The target, a DUF4019 domain-containing protein from Psychrosphaera (possibly a single domain of it): MRTFLYIVALFTALVVNAKQVKAPEASMHWLSIIDNGDYAESWQLADKIFQSQLTIGKWEVALNNARAPLGDVKSRVALGEKAFTSLPGVEDGEYVVLQFKTDFEFKKDAIETLTLTKTDGQWRAIGYFIK

The starting binder, a nanobody: QVQLQESGGGLVQPGGSLRLSCTASESISNILIMGWYRQISGKERELVARILIILNRTDYSDSVKGRFTITRDNTKNTVYLQMNSLKRGDTAVYYCNADRLGFNEFEDIWGQGTQVTVSS

Folding the sequences together gives this model.
Amino acid sequence: MRTFLYIVALFTALVVNAKQVKAPEASMHWLSIIDNGDYAESWQLADKIFQSQLTIGKWEVALNNARAPLGDVKSRVALGEKAFTSLPGVEDGEYVVLQFKTDFEFKKDAIETLTLTKTDGQWRAIGYFIK
Amino acid sequence: QVQLQESGGGLVQPGGSLRLSCTASESISNILIMGWYRQISGKERELVARILIILNRTDYSDSVKGRFTITRDNTKNTVYLQMNSLKRGDTAVYYCNADRLGFNEFEDIWGQGTQVTVSS
């Protein structure tokens, strides 16, 4: 009983004190994975909604086609974010759309748009676009 | 497919004004970015003005800041470009452009273009 209570109390205290990663921080982490060329990893960390729409191989090809011509990121400035409970083509839930003004080596003033959903307390990508 | 229809181009004297309109065939609530590009004869298309619809923020090229204003009317699915103090260097074909909110793919939509000619 004493050992069992210690284990339960330790687990509940750790869970209660665990820091939640906010949407902007999650977005920057996921974008850094893409910036490093780790495209397969970006798919692995994306939400199941995203994974159900694209195979890992199709994502890698799409991302290489979108990013390779642009070169390295030179600067990225957050423009803002907006929360939604409803987006086209998905069930109601918790969503955030974030936009960035990004200069790449070969393209200035690009707009990166990242859509995140919150599942089991974690923000995960469900869409990424560069204009 | 979403279609964009531009109107309002024409011939105008230097210092004059024109208002371009771009109407989407569907609600612009699904549109991420909407804006205007122009193609000056012999050059590549260049950004003129855009609205980040979700954030309700506008962005202008340096060459048109203070002279052009982009606005929207969601009830008419329409974006406007008010062009004031027009110069001969503004002569171009103006294209409406939209990017839709969606999964994992760009949907890059262009209008057919409208000619603006600034000449005395």
């Amino acid at each position: 009983m004493r050992t069992f209570l210690y284990i339960v109390a330790l687990f509940t205290a750790l869970v209660v004190n665990a820091k939640q990663v906010k949407a902007p921080e999650a977005s920057m982490h996921w974008l850094s994975i893409i910036d490093n060329g780790d495209y397969a990893e970006s798919w692995q960390l994306a939400d199941k909604i995203f994974q159900s729409q694209l195979t890992i191989g199709k994502w890698e090809v799409a991302l290489n086609n979108a990013r390779a011509p642009l070169g390295d990121v030179k600067s990225r400035v957050a423009l803002g974010e907006k929360a939604f409970t409803s987006l086209p083509g998905v069930e109601d839930g918790e969503y955030v759309v974030l936009q960035f003004k990004t200069d790449f080596e070969f393209k200035k003033d690009a707009i990166e748009t990242l859509t995140l959903t919150k599942t089991d307390g974690q923000w995960r990508a469900i869409g990424y676009f560069i204009k | 497919q979403v279609q964009l229809q531009e109107s309002g181009g024409g011939l105008v004297q230097p210092g004059g004004s024109l208002r371009l309109s771009c109407t989407a065939s569907e609600s612009i609530s699904n549109i991420l970015i909407m804006g205007w590009y122009r193609q000056i004869s012999g050059k590549e298309r260049e950004l003129v003005a855009r609205i980040l619809i979700i954030l309700n923020r506008t962005d202008y090229s340096d060459s048109v800041k203070g002279r052009f204003t982009i606005t929207r009317d969601n009830t008419k699915n329409t974006v406007y470009l008010q062009m004031n103090s027009l110069k001969r260097g503004d002569t171009a074909v103006y294209y409406c452009n939209a990017d839709r909110l969606g999964f994992n793919e760009f949907e890059d939509i262009w209008g057919q273009g409208t000619q603006v000619t600034v000449s005395s």

The site spans a face of the target's strands, including Leu79, Val97, Ile111, Thr113 and Phe129, and extends to a loop around Pro88 and a helix around Phe50. The binder's CDR1 and CDR2 lie across the strands, while CDR3 reaches the loop and helix. Residues are numbered sequentially along each chain, without an antibody numbering scheme.

All structures and effects on binding here are computed predictions, not measurements. Each trial is compared with the parent sequence, the best design up to that point.

Q: Would arginine in place of Leu52, phenylalanine in place of Leu55 and threonine in place of Arg57 strengthen the binder's grip?

A: No, the predicted grip is far weaker. In the parent's CDR2, Leu52 rests against the target's Ile111, Leu55 covers its Leu79, Gly80, Glu81 and Gln99, and Arg57 hydrogen-bonds to its Leu79 backbone. The variant cannot be placed reliably, so its contacts are unknown. Added charge and bulk may disrupt the fit, but no single change can be blamed.

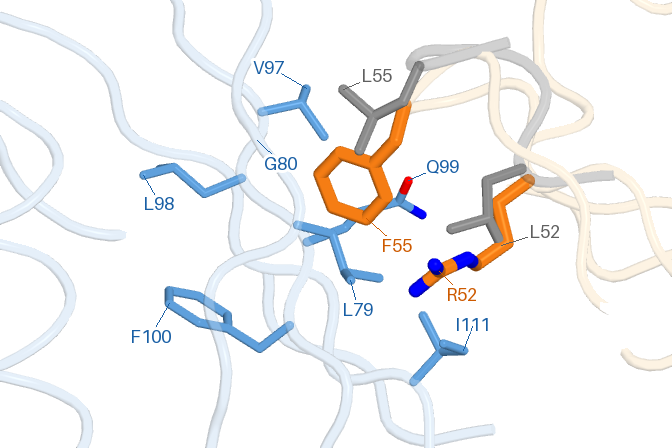
Arg52 and Phe55, laid onto the parent's pose near target Leu79, Gln99 and Ile111, with old side chains gray, new ones orange and target residues blue. Each close-up shows one of several predicted models, with close polar atoms joined by dashes; a bond that most other predictions lack is treated as absent in the text.

Q: If the parent sequence acquires proline in place of Asn104, which way would binding move?

A: Sharply upward, by prediction, and the change is kept. In CDR3, Asn104 touches the target's Phe50, whereas proline sits against its Gln53. The binder's Phe106 also gains contact with target Gly127. So modest an exchange hardly explains the gain; proline's ring may hold the loop in a suitable shape.

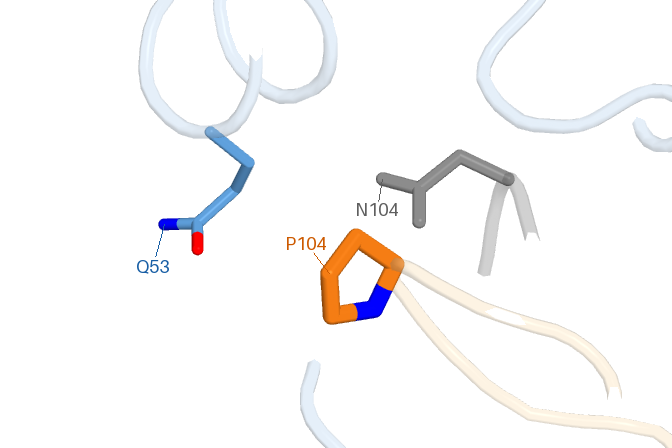
Proline in place of Asn104 beside target Gln53, with the old binder laid onto the new pose.

Q: In what direction, if any, would tryptophan in place of Leu32 and isoleucine in place of Leu55 move binding?

A: Downward, as modelled. CDR1's Leu32 lies against the target's Thr113, but the larger tryptophan meets its Val97 instead. Ile55 keeps target Leu79, Gly80 and Glu81 while missing Gln99, and the binder's Phe106 loses target Gly127 and Tyr128. Either new shape could be the poorer fit.

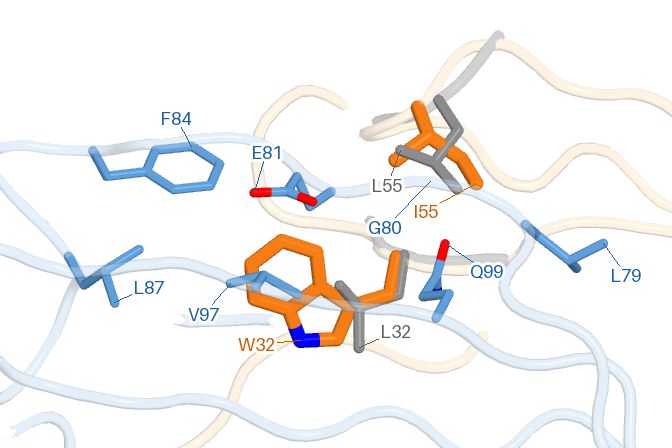
Trp32 and Ile55 with target Leu79, Gly80, Glu81, Val97 and Gln99.

Q: Would isoleucine in place of Leu32 and phenylalanine in place of Glu105 tighten the binder's hold?

A: Yes, predicted binding strengthens, and both changes enter the parent sequence. Ile32 preserves the contact with the target's Thr113. Glu105 has no lasting partner, whereas phenylalanine reaches the target's Leu54. That hydrophobic pairing plausibly helps, though the changes are not tested separately, and the binder's Ile33 and Phe106 give up some contacts.

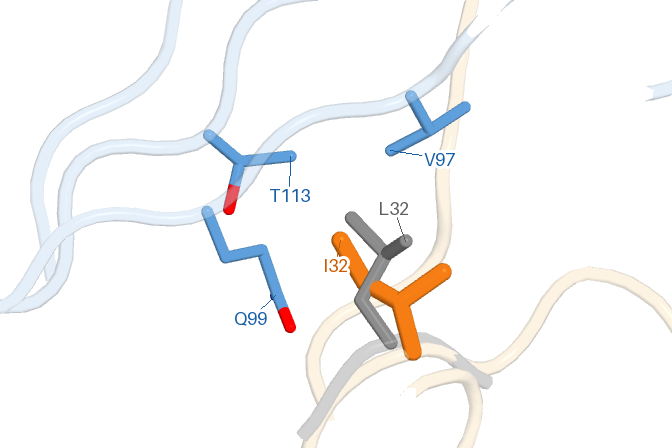
Isoleucine in place of Leu32 near target Val97, Gln99 and Thr113.

Q: Suppose the parent takes lysine in place of Leu101. Where would binding go?

A: Downward, most likely. CDR3's Leu101 leans on the target's Leu87, while lysine lies along its Phe84 and Pro88. The binder's Phe103 also moves from target Leu87 and Thr115 toward Ile49 and Gln53. A charged tip probably suits this hydrophobic patch less well than leucine does.

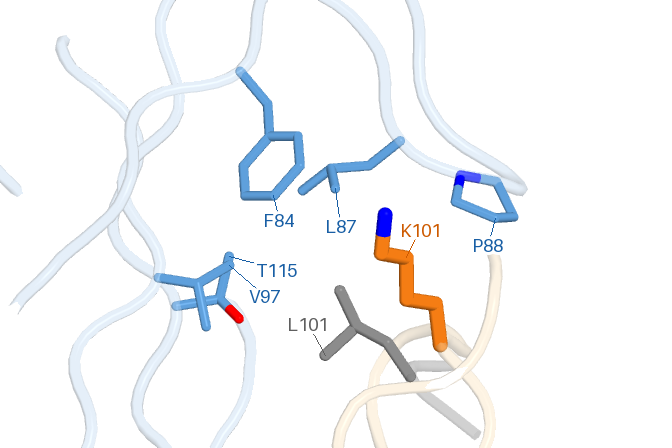
Lysine in place of Leu101 among target Phe84, Leu87 and Pro88.

Q: How, if at all, would asparagine in place of Ile32 and leucine in place of Arg57 shift binding?

A: Predicted binding stays about level, and the parent stands. Asn32 retains the target's Thr113 and adds hydrogen bonds to it and to Gln99. Leu57 loses arginine's hydrogen bond to the target's Leu79 backbone and only grazes that residue. The binder's Asp99 also loses its salt bridge to target Lys131, so gains and losses may cancel.

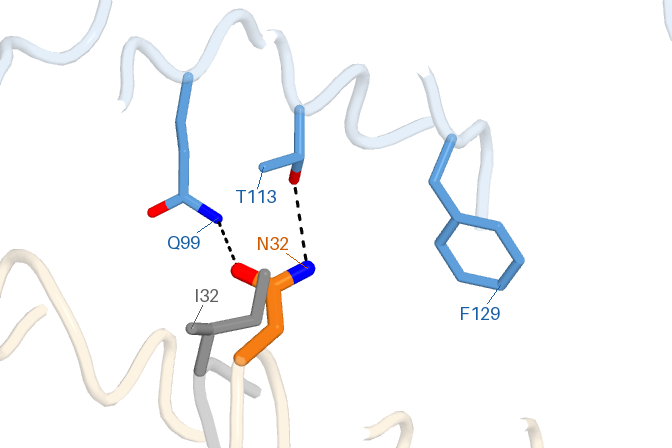
Asparagine in place of Ile32 near target Gln99, Thr113 and Phe129.

Q: Would arginine in place of Asp59 strengthen the grip on the target?

A: No, the computed grip weakens greatly. CDR2's Asp59 forms a salt bridge with the target's Lys101, and arginine puts a positive charge beside that lysine instead. It finds a new salt bridge with target Asp109, and the binder's Arg50 no longer sits close to Lys101, but neither seems to repay the loss of the original pair.

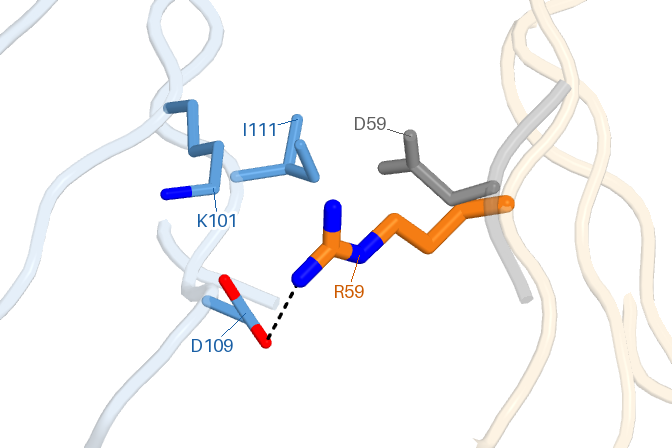
Arginine in place of Asp59 near target Lys101, Asp109 and Ile111.

Q: If the parent gains phenylalanine in place of Ile31, leucine in place of Arg57 and proline in place of Phe106, which way would binding move?

A: Upward, in the prediction, and all three are carried forward. Position 31 has no steady partner before or after, Leu57 again only brushes the target's Leu79, and Pro106 takes over the contact with its Phe129. Elsewhere, the binder's Ile32, Ile33 and Leu52 gain target Phe129, Lys131 and Gln99 respectively, while a few other contacts lapse. Proline may stiffen CDR3, but the credit cannot be divided.

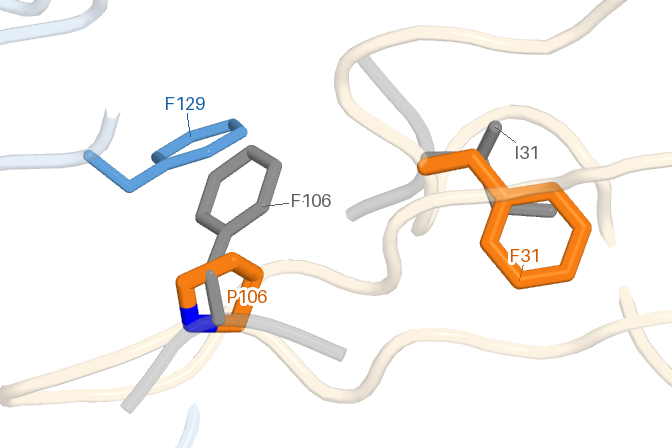
Phe31 and Pro106, shown with target Phe129.

Q: In what direction, if any, would valine in place of Ile54 move binding?

A: In neither, as modelled, so isoleucine stays. Both side chains nestle against the target's Lys82, Phe84 and Val97, suggesting that the smaller branched residue fills this CDR2 spot adequately. A new backbone hydrogen bond between binder Pro104 and target Tyr128 brings no evident benefit.

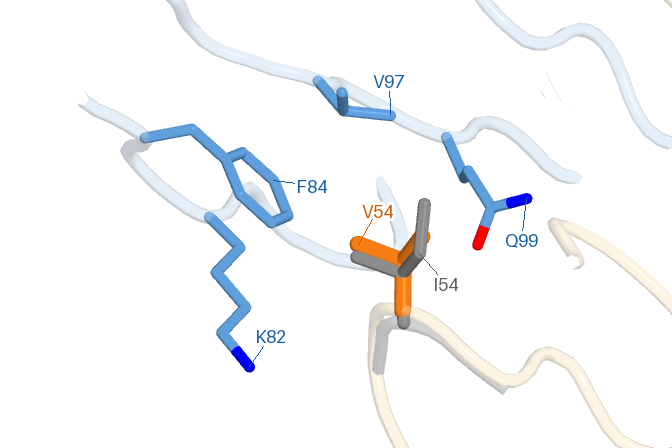
Valine in place of Ile54 against target Lys82, Phe84 and Val97.

Q: Would asparagine in place of Leu55 and glutamate in place of Phe105 improve the binder's hold?

A: No, the expected hold is much weaker. Asn55 trades leucine's broad contact with the target's strands for a hydrogen bond to the Leu79 backbone. Phe105 lies against the target's Leu54 and Trp59, where glutamate finds no lasting partner. The binder shifts position, plausibly because hydrophobic support is removed at both ends of the site.

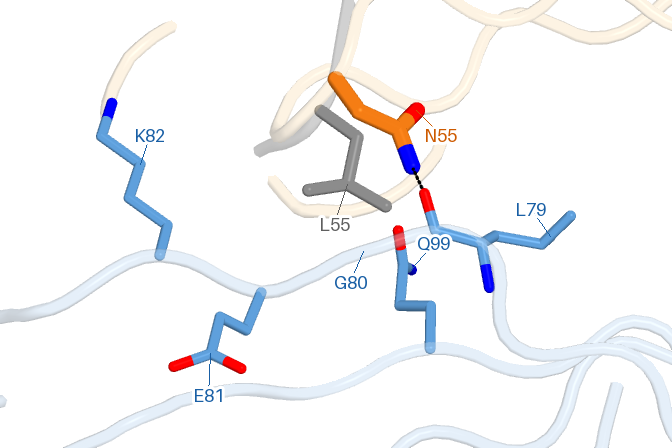
Asparagine in place of Leu55 beside target Leu79, Gly80, Glu81 and Gln99.

Q: Imagine the parent with valine in place of Asp108. Where would binding go?

A: Steeply downward, most likely. CDR3's Asp108 makes a salt bridge with the target's Lys131, while valine has no steady contact. The pose shifts, and the binder's Leu101 leaves target Pro88. The charge pair appears to help hold the loop in register.

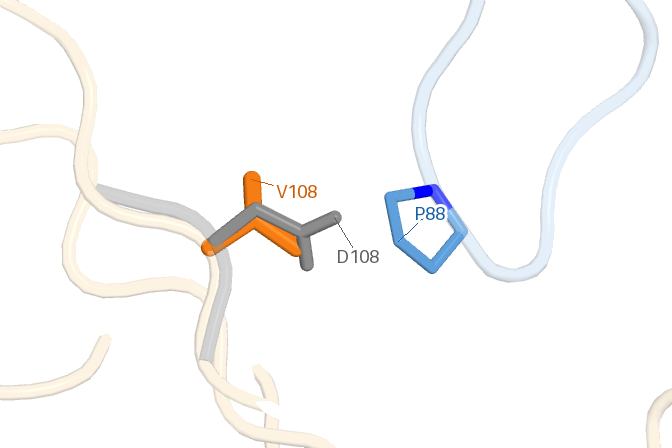
Valine in place of Asp108, with target Pro88 drawn and the old binder laid onto the new pose.

Q: Which way, if either, would tyrosine in place of Arg50 and histidine in place of Leu52 move binding?

A: Far downward, by computation. Tyr50 removes a positive charge near the target's Lys101, but loses arginine's hydrogen bond to the Asp109 backbone and most of its contact with Ile111. His52 still meets target Ile111 and hydrogen-bonds to Gln99. The salt bridge from binder Asp108 to target Lys131 also disappears, which may add to the cost.

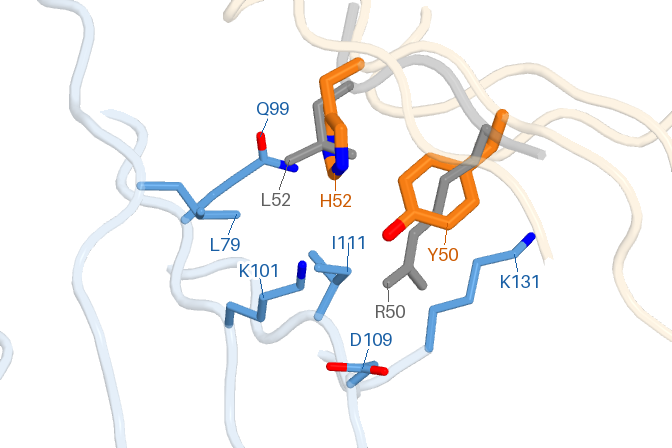
Tyr50 and His52 near target Gln99, Lys101, Asp109 and Ile111.

Q: Would tyrosine in place of Phe103 strengthen the grip?

A: No, predicted binding stays roughly where it is, and the parent is unchanged. CDR3's Phe103 sits among the target's Leu87, Thr115 and Ile126. Tyrosine keeps Ile126, exchanges the others for Val90 and hydrogen-bonds to the Pro88 backbone, apparently an even trade.

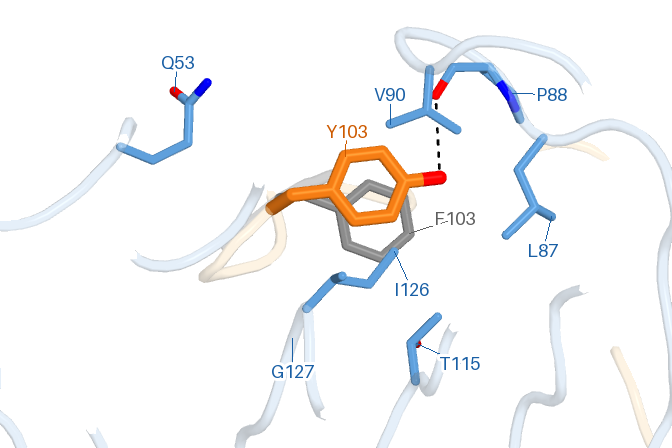
Tyrosine in place of Phe103 near target Leu87, Pro88, Val90 and Ile126.

Q: If the parent instead acquires tryptophan in place of Phe103, which way would binding move?

A: Probably nowhere, so phenylalanine remains. Tryptophan keeps its predecessor's partners, adds the target's Gly89, Val90 and Gly127, and hydrogen-bonds to its Pro88 backbone. The pocket seems to accept various aromatic rings without rewarding extra contact.

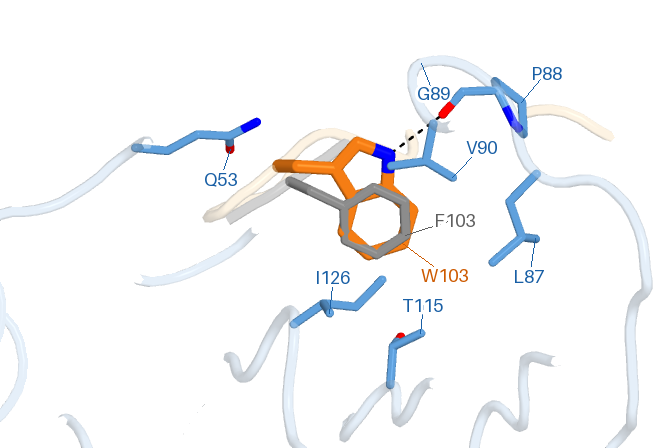
Tryptophan in place of Phe103 among target Leu87, Pro88, Gly89, Val90, Thr115 and Ile126.

Q: In what direction, if any, would leucine in place of Ile32 and asparagine in place of Pro104 move binding?

A: Strongly downward, as modelled. These reversions to starting residues give a different pose. Position 32 moves from the target's Thr113 and Phe129 to its Phe84 and Val97. Pro104 rests against the target's Phe50, Gln53 and Leu54, while asparagine has no stable partner. Proline's earlier effect on its own makes its removal the likelier cause, though leucine may contribute.

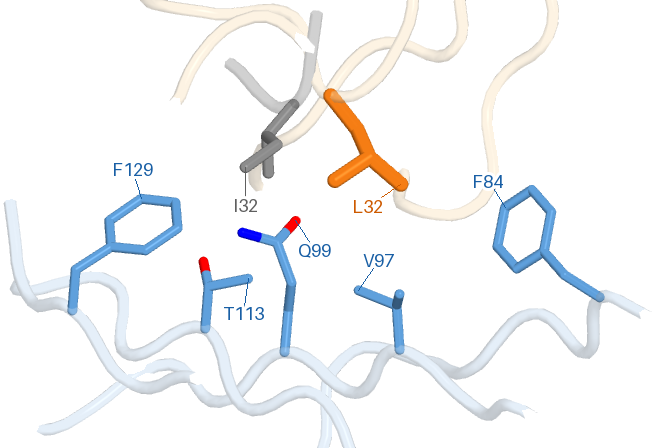
Leucine in place of Ile32 with target Phe84, Val97, Thr113 and Phe129.

Q: Would asparagine in place of Phe103 and lysine in place of Pro104 tighten the binder's hold?

A: No, the predicted hold is far weaker, and the binder adopts another pose. Asn103 leaves the pocket around the target's Ile126 and just skims its Leu79. Lys104 keeps none of proline's contacts with the helix. These polar side chains probably cannot replace the neighbouring rings, though their separate effects are unknown.

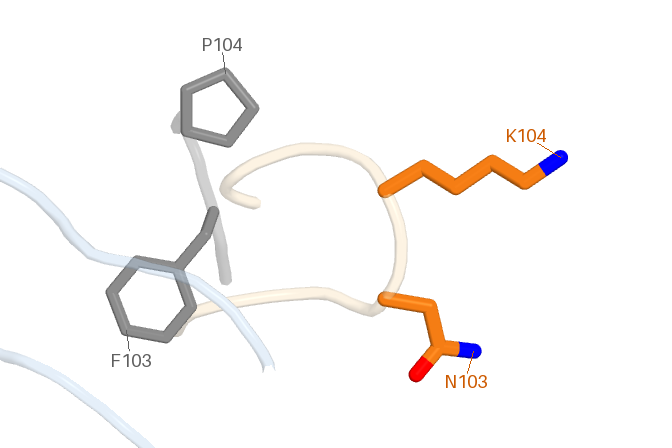
Asn103 and Lys104, with the old binder laid onto the new pose and no target residue near enough to draw.

The best design overall carries Phe31, Ile32, Leu57, Pro104, Phe105 and Pro106. Its interface is modelled with confidence, and its predicted binding is far better than the starting binder's.

Its sequence: QVQLQESGGGLVQPGGSLRLSCTASESISNFIIMGWYRQISGKERELVARILIILNLTDYSDSVKGRFTITRDNTKNTVYLQMNSLKRGDTAVYYCNADRLGFPFPEDIWGQGTQVTVSS

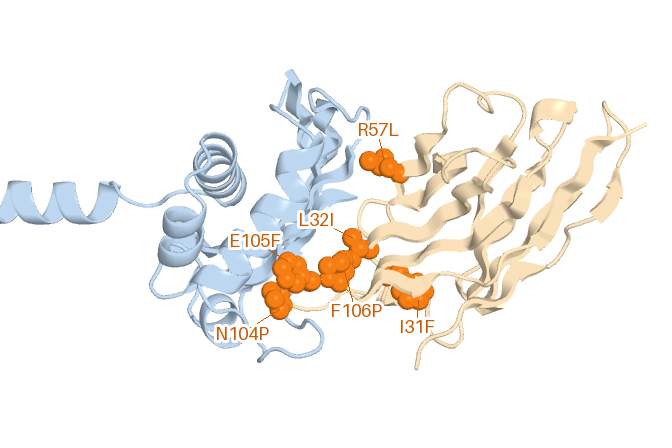
The final complex, with the target pale blue, the binder pale orange and side chains that differ from the start as orange spheres.

Q: What does this target want from a binder?

A: The predictions favor a ring-rich CDR3. Binder position 103 takes phenylalanine, tyrosine or tryptophan against the target's Ile126. Proline at 104, by the target's helix, is the best-supported improvement. Phe105 against target Leu54 and Trp59, and Pro106 against target Phe129, belong to favorable combinations, while leucine outperforms lysine at 101.

Across the strands, the favored designs have mid-sized hydrophobic side chains: isoleucine at binder position 32, leucine at 52 and 55, and isoleucine or valine at 54. They also keep acidic partners for the target's lysines, Asp59 for Lys101 and Asp108 for Lys131, along with Arg50's hydrogen bond to the target's Asp109 backbone.

The predictions argue against removing those aspartates, giving up Pro104, or trading hydrophobic contacts for charged side chains. Extra bulk and extra hydrogen bonds do not, in themselves, improve modelled binding.